Researcher: The target is FlgN from Planctomycetaceae: MTSTEMIDYFKLFSVRLEYSKALLKLSFQQQDLINQDDYSGLLDVLGKKQRLLGQLDQYKKQLPALWEKWKSDRDQLPEEKRESCERILSESEAVLAKLLENEDTSTQCMVDRRDRTKQQIQSLNQGEKVGEAYRDSLAPVTHRHLNIDQ

The starting antibody Fv, numbered sequentially along each chain, is: VH: EVQLVESGGGVVQPGRSLRLSCAASGFTFSDYNMHWVRQAPGKGPEWVAVISADGSNKHSADSVKGRFTISRDNSFNTLYLQMNSLGPEDTAVYYCARSLPGFRLYPLINGAQFWGQGTLVTVSS VL: QSVLTQPPSVSGAPGQRVTISCTGSSSNVGGIGFVHWYQQLPGRAPKLLIFDNNKRPSGVPDRFSGSKSGTSASLAITGLQTEDEAYYYCQSLIIELEARVFGGGTKVTVL

Predicted complex (target, then binder):
Amino acid sequence: MTSTEMIDYFKLFSVRLEYSKALLKLSFQQQDLINQDDYSGLLDVLGKKQRLLGQLDQYKKQLPALWEKWKSDRDQLPEEKRESCERILSESEAVLAKLLENEDTSTQCMVDRRDRTKQQIQSLNQGEKVGEAYRDSLAPVTHRHLNIDQ
Amino acid sequence: EVQLVESGGGVVQPGRSLRLSCAASGFTFSDYNMHWVRQAPGKGPEWVAVISADGSNKHSADSVKGRFTISRDNSFNTLYLQMNSLGPEDTAVYYCARSLPGFRLYPLINGAQFWGQGTLVTVSS
Amino acid sequence: QSVLTQPPSVSGAPGQRVTISCTGSSSNVGGIGFVHWYQQLPGRAPKLLIFDNNKRPSGVPDRFSGSKSGTSASLAITGLQTEDEAYYYCQSLIIELEARVFGGGTKVTVL
Repeated sequence: MTSTEMIDYFKLFSVRLEYSKALLKLSFQQQDLINQDDYSGLLDVLGKKQRLLGQLDQYKKQLPALWEKWKSDRDQLPEEKRESCERILSESEAVLAKLLENEDTSTQCMVDRRDRTKQQIQSLNQGEKVGEAYRDSLAPVTHRHLNIDQ
Repeated sequence: EVQLVESGGGVVQPGRSLRLSCAASGFTFSDYNMHWVRQAPGKGPEWVAVISADGSNKHSADSVKGRFTISRDNSFNTLYLQMNSLGPEDTAVYYCARSLPGFRLYPLINGAQFWGQGTLVTVSS
Repeated sequence: QSVLTQPPSVSGAPGQRVTISCTGSSSNVGGIGFVHWYQQLPGRAPKLLIFDNNKRPSGVPDRFSGSKSGTSASLAITGLQTEDEAYYYCQSLIIELEARVFGGGTKVTVL
């Protein structure tokens, strides 16, 4: 049996985690730029986030089949491999939770600043829509059959 | 046996266009992501572009973005690179490469496994 | 120049062990970390030697091994042979750039 013939769940879940981490890093940069009133830098960060979300959309097309396959395979994996995958999935949920928390905070900051500088806020409304897309592209809980529900 | 044969290289003047082809055999072409990688004389390799197995997802290096387009024809087992607005910095041997298996819709994740022998593109006035 | 830093050269006598480092950052080697290693013999196309940090393709001798720790990856060649004299390149994904990047390369010289 070769590794190229089996689903590498660790690698698949690691990809999702690393995209989420990259988005979280950009979310922290976004928050800093909002606090500094640096709207040029903010537009740059929003562009980078949009590109990463596009990649997650492509991954999302495979998610229903992936989660079904994982659910059927997980109890048959060697314990060490299953535990490694479950650690990655658990870390992904923690990163997602922090990302959503930061995005909510940044959205509120932009709304508050919108009242003071209305003309400059037009590009920030685009950023709020990108923030909403994070939730949709990072896989809703109903598409994950994680060990948490067991 | 996996075989990848690049063609279409040559000498062109700056500003011109060129289209490279890569004929694939010895594997199910439509199952694999495909790459173009280039290597300038005396330099290391530089990744240029990648395309998903079904052609729906593409990425290219910033140095060629907007000028080069990767494409594939799965019915003829052929990979393409359309190169527009060529400059001297594009002079290199261009390699076609088959990706490691898996991630058929996420072509960036896996790197190149099997490489052709390359085709030389020289851009000079 | 290169996001991934390799020593320009290393050398060893036949039978010895050499290692080649590939230093990146938390954005590539330290993050997702699917580091590949390629061997390029003079006048030839690169050949995949190690993939996903430490896995060997079929046909690659087990004297080649890869590892990753933190933001650095390493290729080890044990039982060094004269035909191992070549350039060796690491490669990693940089998710923020949506690009794959090669290291600058390391020439291995067999003394």

How does it sit?

Modeller: All structures and binding effects here are computed predictions, not laboratory measurements. The Fv lies across target helices. Heavy-chain CDR3 covers target Lys11, Leu12, Val15, Gln55, Tyr59 and Gln62, while light-chain loops reach target Glu18, Tyr19 and Ala22 and form salt bridges with Asp8, Lys11 and Arg51.

Researcher: What does heavy-chain F103L+L105R do?

Modeller: In CDR3, Phe103 rests against target Lys11 and Leu12, and Leu105 against target Gln62. The candidate comes out behind in the prediction. It has no reliable pose, so contacts cannot explain why.

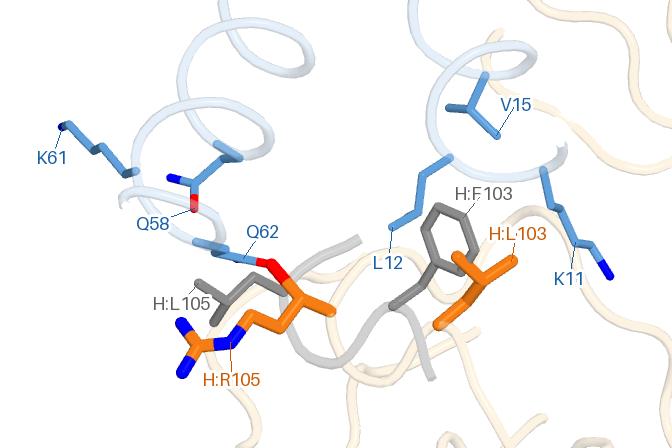
Heavy-chain F103L+L105R near target Lys11, Leu12 and Gln62, with old side chains gray, new ones orange and target residues blue. Each close-up shows one of several predicted models, with close polar atoms joined by dashes; some don't hold up in repeat predictions, and the text doesn't count them.

Researcher: And heavy-chain I109L + light-chain I94V?

Modeller: Heavy-chain Ile109 touches target Val15; light-chain Ile94 has no consistent partner. Predicted affinity falls far below the start. No dependable pose emerges, so perhaps even these conservative changes disturb the CDR3 loops.

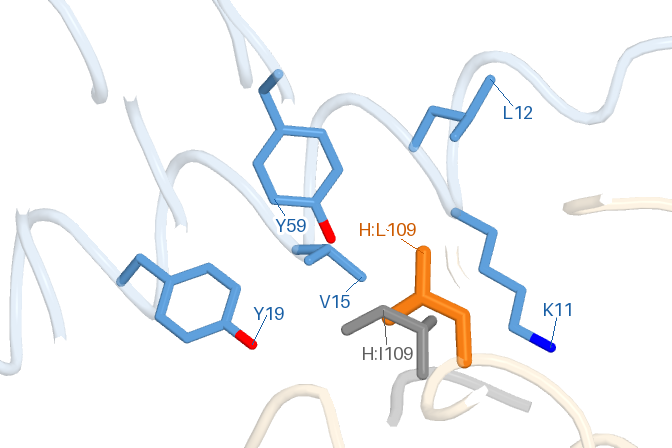
Heavy-chain I109L beside target Val15, Tyr19 and Tyr59.

Researcher: What about heavy-chain F103V + light-chain I32L?

Modeller: Heavy-chain Phe103 meets target Lys11 and Leu12, and Ile32, in light-chain CDR1, meets target Val15 and Glu18. The pair is expected to reduce affinity relative to the start. Its placement is too uncertain to interpret.

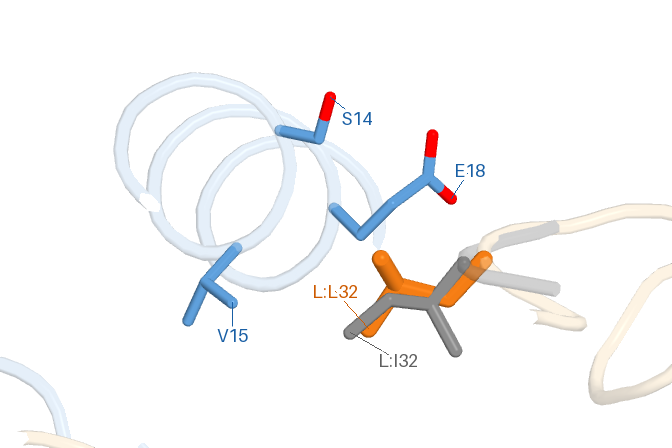
Light-chain I32L beside target Ser14, Val15 and Glu18.

Researcher: How does heavy-chain Y106L + light-chain V29I fare?

Modeller: Tyr106, in heavy-chain CDR3, lies against target Gln55 and Tyr59 and hydrogen-bonds to their backbone. Light-chain Val29 makes no lasting contact. This candidate comes out far ahead in the prediction and becomes the best design so far.

Heavy-chain Leu106 touches target Gln55, Gln58 and Tyr59. Nearby, heavy-chain Phe103 reaches target Gln62, heavy-chain Arg104 forms a backbone hydrogen bond to it, and heavy-chain Leu105 meets target Lys61, although heavy-chain Asn57 leaves target Gln58. The smaller leucine may let the loop settle, but this pair cannot separate the two changes.

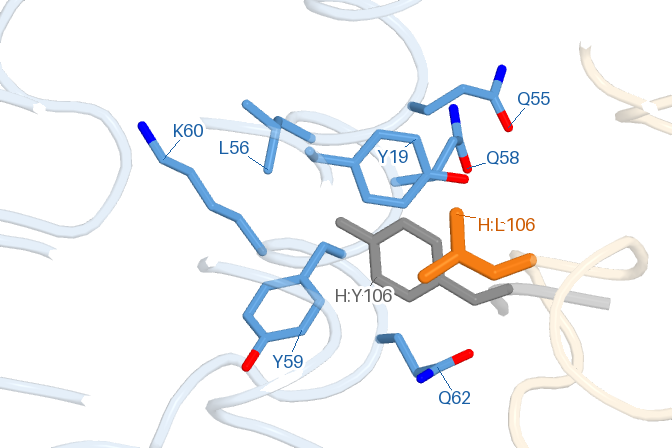
Heavy-chain Y106L among target Gln55, Gln58 and Tyr59.

Researcher: From there, heavy-chain L106R + light-chain D52E?

Modeller: Heavy-chain Leu106 contacts target Gln55, Gln58 and Tyr59, while Asp52, in light-chain CDR2, pairs with target Lys11. A large loss of affinity is expected. The pose is unresolved; burying a charge or lengthening the salt-bridge partner could each be costly.

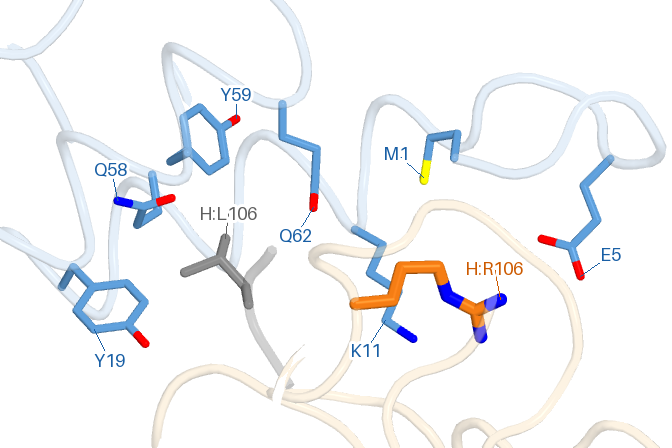
Heavy-chain L106R, overlaid on the earlier pose, near target Gln58 and Tyr59.

Researcher: What if heavy-chain F103L + light-chain I32L come together?

Modeller: Heavy-chain Phe103 now touches target Lys11, Leu12, Val15 and Gln62; light-chain Ile32 touches only target Glu18. The combination is expected to enhance affinity, and both changes carry forward.

Heavy-chain Leu103 keeps target Leu12 and Gln62, and light-chain Leu32 spans target Ser14, Val15 and Glu18. Leucine's branching may suit that helix face better. Both changes appear in earlier losing pairs, so the accompanying residues seem to matter.

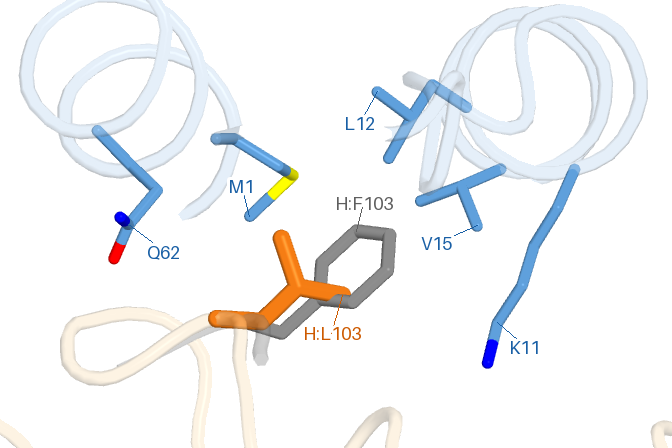
Heavy-chain F103L near target Lys11, Leu12, Val15 and Gln62.

Researcher: And heavy-chain N57P + light-chain S27N?

Modeller: Asn57, in heavy-chain CDR2, hydrogen-bonds to target Gln55; light-chain Ser27 has no stable contact. The prediction puts this far behind the best design so far, without a trustworthy pose. Proline cannot supply that bond and may distort the loop.

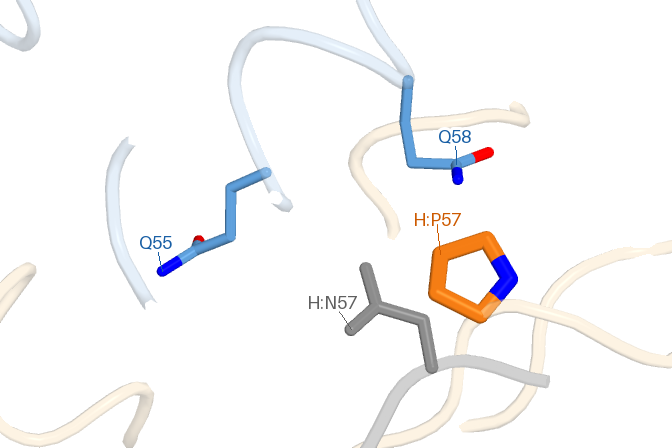
Heavy-chain N57P beside target Gln55 and Gln58.

Researcher: What about heavy-chain L103M alone?

Modeller: Leu103 sits against target Leu12 and Gln62. Predicted affinity is about unchanged, so leucine stays. Methionine keeps both contacts, suggesting that another flexible, nonpolar side chain can serve.

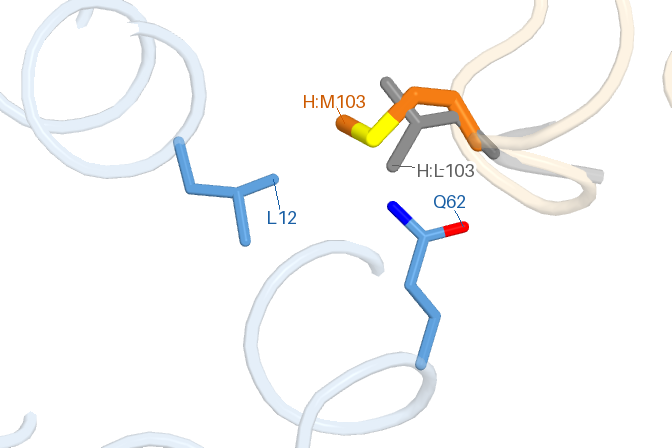
Heavy-chain L103M beside target Leu12 and Gln62.

Researcher: And heavy-chain I109Y + light-chain D52F?

Modeller: Heavy-chain Ile109 lies on target Val15 and Tyr19, and light-chain Asp52 bridges to target Lys11. This comes out far behind in the prediction. The Fv shifts to a different pose, with both new rings on target Leu46 and light-chain Phe52 also on target Leu43 and Gly47. Added bulk and the lost charge pair plausibly disfavor the original site.

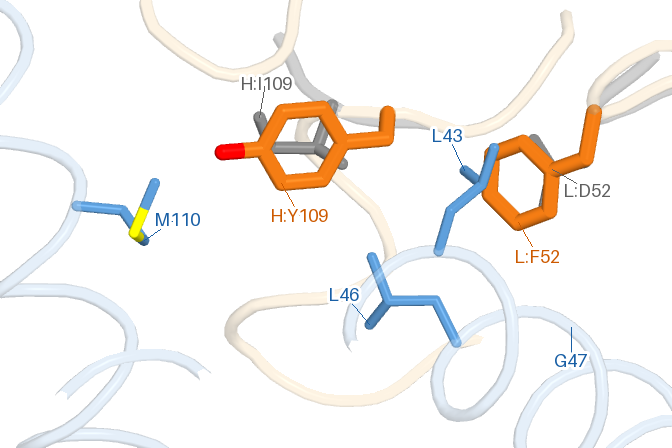
Heavy-chain I109Y + light-chain D52F near target Leu43, Leu46 and Gly47, with the old binder overlaid on the new pose.

Researcher: What does the reversal, heavy-chain L106Y, show?

Modeller: Leu106 currently touches target Gln58 and Tyr59. Restoring tyrosine is expected to reduce affinity sharply. It keeps only target Tyr59, heavy-chain Arg104 and Leu105 lose their backbone hydrogen bonds to target Gln62, and the contact with target Lys61 goes. This isolates leucine's value, which probably lies in letting its neighbors approach the helix.

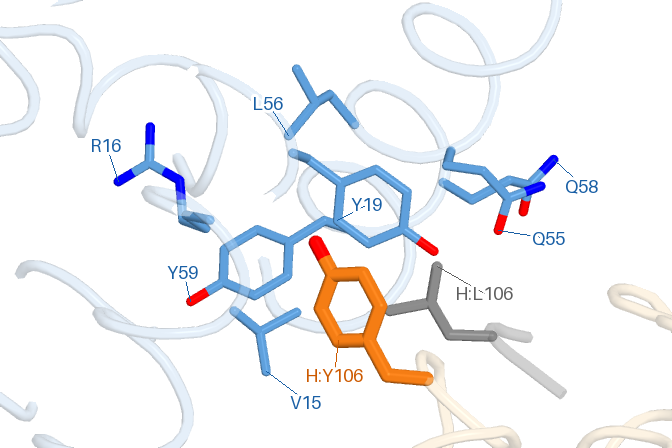
Heavy-chain L106Y among target Tyr19, Gln58 and Tyr59.

Researcher: How about light-chain L32F?

Modeller: Leu32 covers target Ser14, Val15 and Glu18. The two designs come out roughly level in the prediction, and leucine remains. Phenylalanine keeps those contacts and adds target Lys11, so there seems to be room for a ring but little reward.

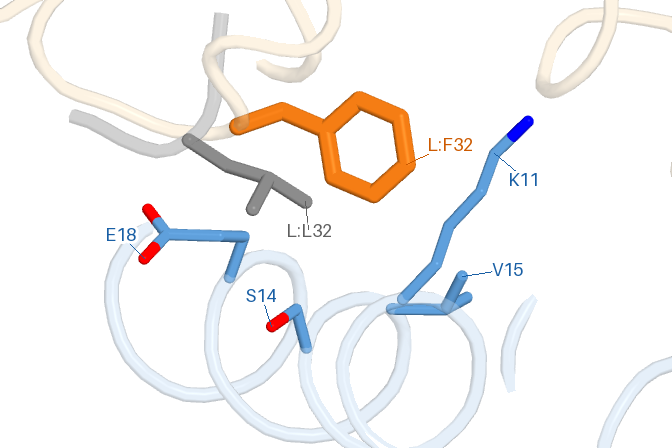
Light-chain L32F beside target Lys11, Ser14, Val15 and Glu18.

Researcher: And heavy-chain L103T + light-chain I95V?

Modeller: Heavy-chain Leu103 meets target Leu12 and Gln62; Ile95, in light-chain CDR3, meets target Glu18 and Tyr19. Expected affinity drops steeply. Valine retains its partners, whereas threonine only grazes its own. The short, polar threonine is the likelier cause, though it is not tested alone.

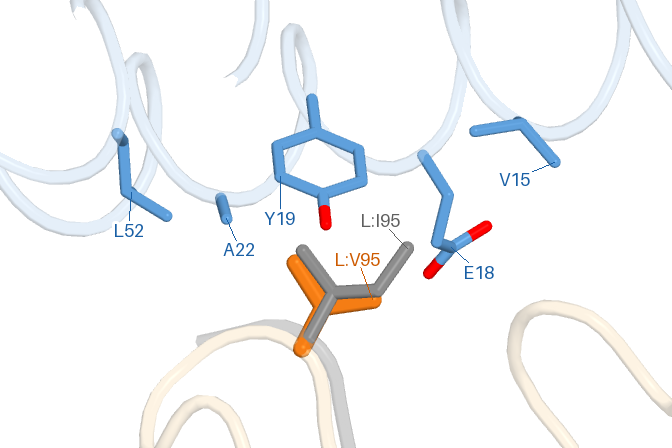
Light-chain I95V near target Glu18, Tyr19 and Ala22.

Researcher: What happens with heavy-chain L106F + light-chain L32I?

Modeller: Heavy-chain Leu106 rests on target Gln58 and Tyr59, and light-chain Leu32 on target Ser14, Val15 and Glu18. The candidate lands far behind in the prediction. Phenylalanine reaches target Val15, Tyr19, Gln55 and Tyr59, but isoleucine holds only target Glu18, and light-chain Glu98 leaves target Leu52. Either change could spoil the fit, despite the ring's wider reach.

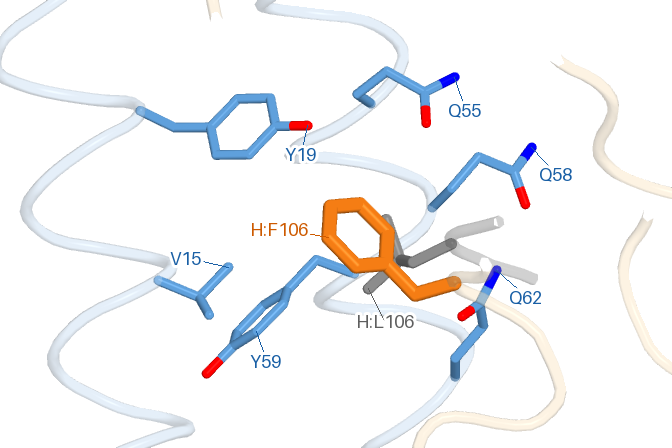
Heavy-chain L106F among target Val15, Tyr19, Gln55 and Tyr59.

Researcher: And light-chain G31S+D52Y?

Modeller: Gly31 just brushes target Glu18, and Asp52 makes the salt bridge to target Lys11. Modelled binding is much weaker, with no settled pose. Losing the charge pair is a plausible cause, though serine might also constrain CDR1.

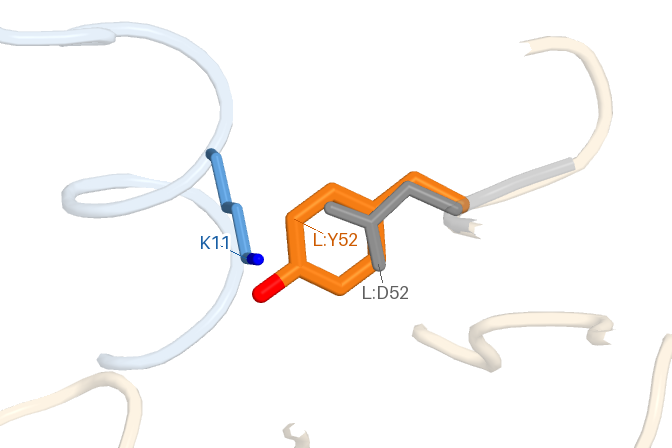
Light-chain D52Y, overlaid on the earlier pose, beside target Lys11.

Researcher: What does light-chain G33I do?

Modeller: Gly33, in CDR1, has no regular contact with the target. The change comes out ahead in the prediction and joins the best design so far. Isoleucine lies against target Glu18, probably covering the nonpolar stretch of that side chain, which glycine leaves open.

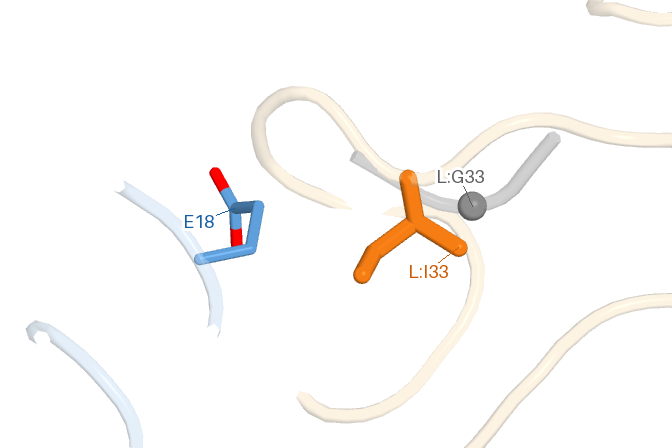
Light-chain G33I beside target Glu18.

Researcher: And heavy-chain L103Y?

Modeller: Leu103 now touches just target Gln62. Tyrosine is expected to reduce affinity greatly. It contacts target Lys11 and Leu12 instead, suggesting that the larger, hydroxyl-bearing ring cannot take leucine's place.

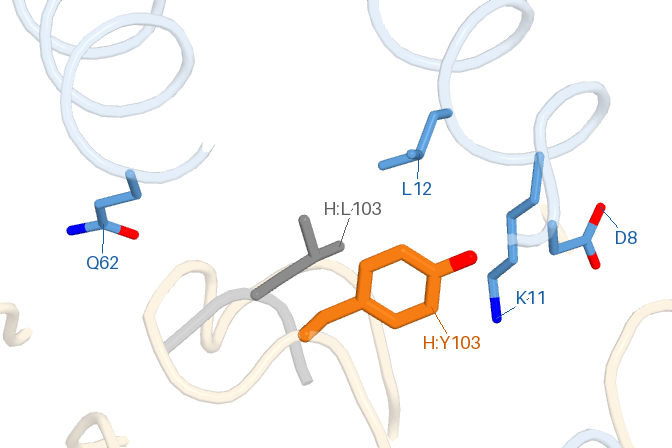
Heavy-chain L103Y near target Lys11, Leu12 and Gln62.

Researcher: Which design is best overall?

Modeller: The one with heavy-chain F103L+Y106L and light-chain V29I+I32L+G33I. It comes out far ahead of the start in the prediction, with a confidently modelled interface. Its sequence is: VH: EVQLVESGGGVVQPGRSLRLSCAASGFTFSDYNMHWVRQAPGKGPEWVAVISADGSNKHSADSVKGRFTISRDNSFNTLYLQMNSLGPEDTAVYYCARSLPGLRLLPLINGAQFWGQGTLVTVSS VL: QSVLTQPPSVSGAPGQRVTISCTGSSSNIGGLIFVHWYQQLPGRAPKLLIFDNNKRPSGVPDRFSGSKSGTSASLAITGLQTEDEAYYYCQSLIIELEARVFGGGTKVTVL

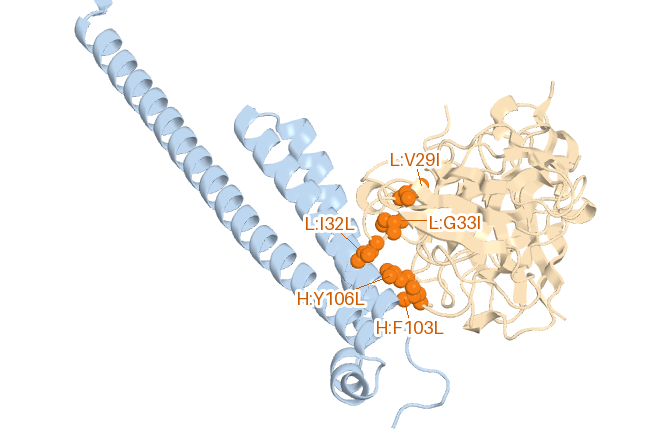
The final complex, with the target pale blue, the binder pale orange and side chains differing from the start as orange spheres.

Researcher: What does this target want from a binder?

Modeller: The predictions favor medium-sized nonpolar side chains in heavy-chain CDR3: leucine at 106 against target Tyr19 and Gln55, leucine or methionine at 103 against target Gln62, and the retained isoleucine at 109 over target Val15 and Tyr19. That loop also makes backbone hydrogen bonds to target Gln62. On the light chain, they favor leucine or phenylalanine at 32 and isoleucine at 33, around target Glu18.

Polar contacts frame this patch. Heavy-chain Asn57 and His59 hydrogen-bond to target Gln55, and light-chain Asp52, Lys55, Glu96 and Glu98 pair with target Lys11, Asp8, Lys25 and Arg51, respectively.

The predictions most clearly disfavor tyrosine at heavy-chain 103 or 106. Paired changes also caution against valine or threonine at heavy-chain 103, arginine or phenylalanine at heavy-chain 106, proline at heavy-chain 57, and replacing heavy-chain Ile109 or light-chain Asp52.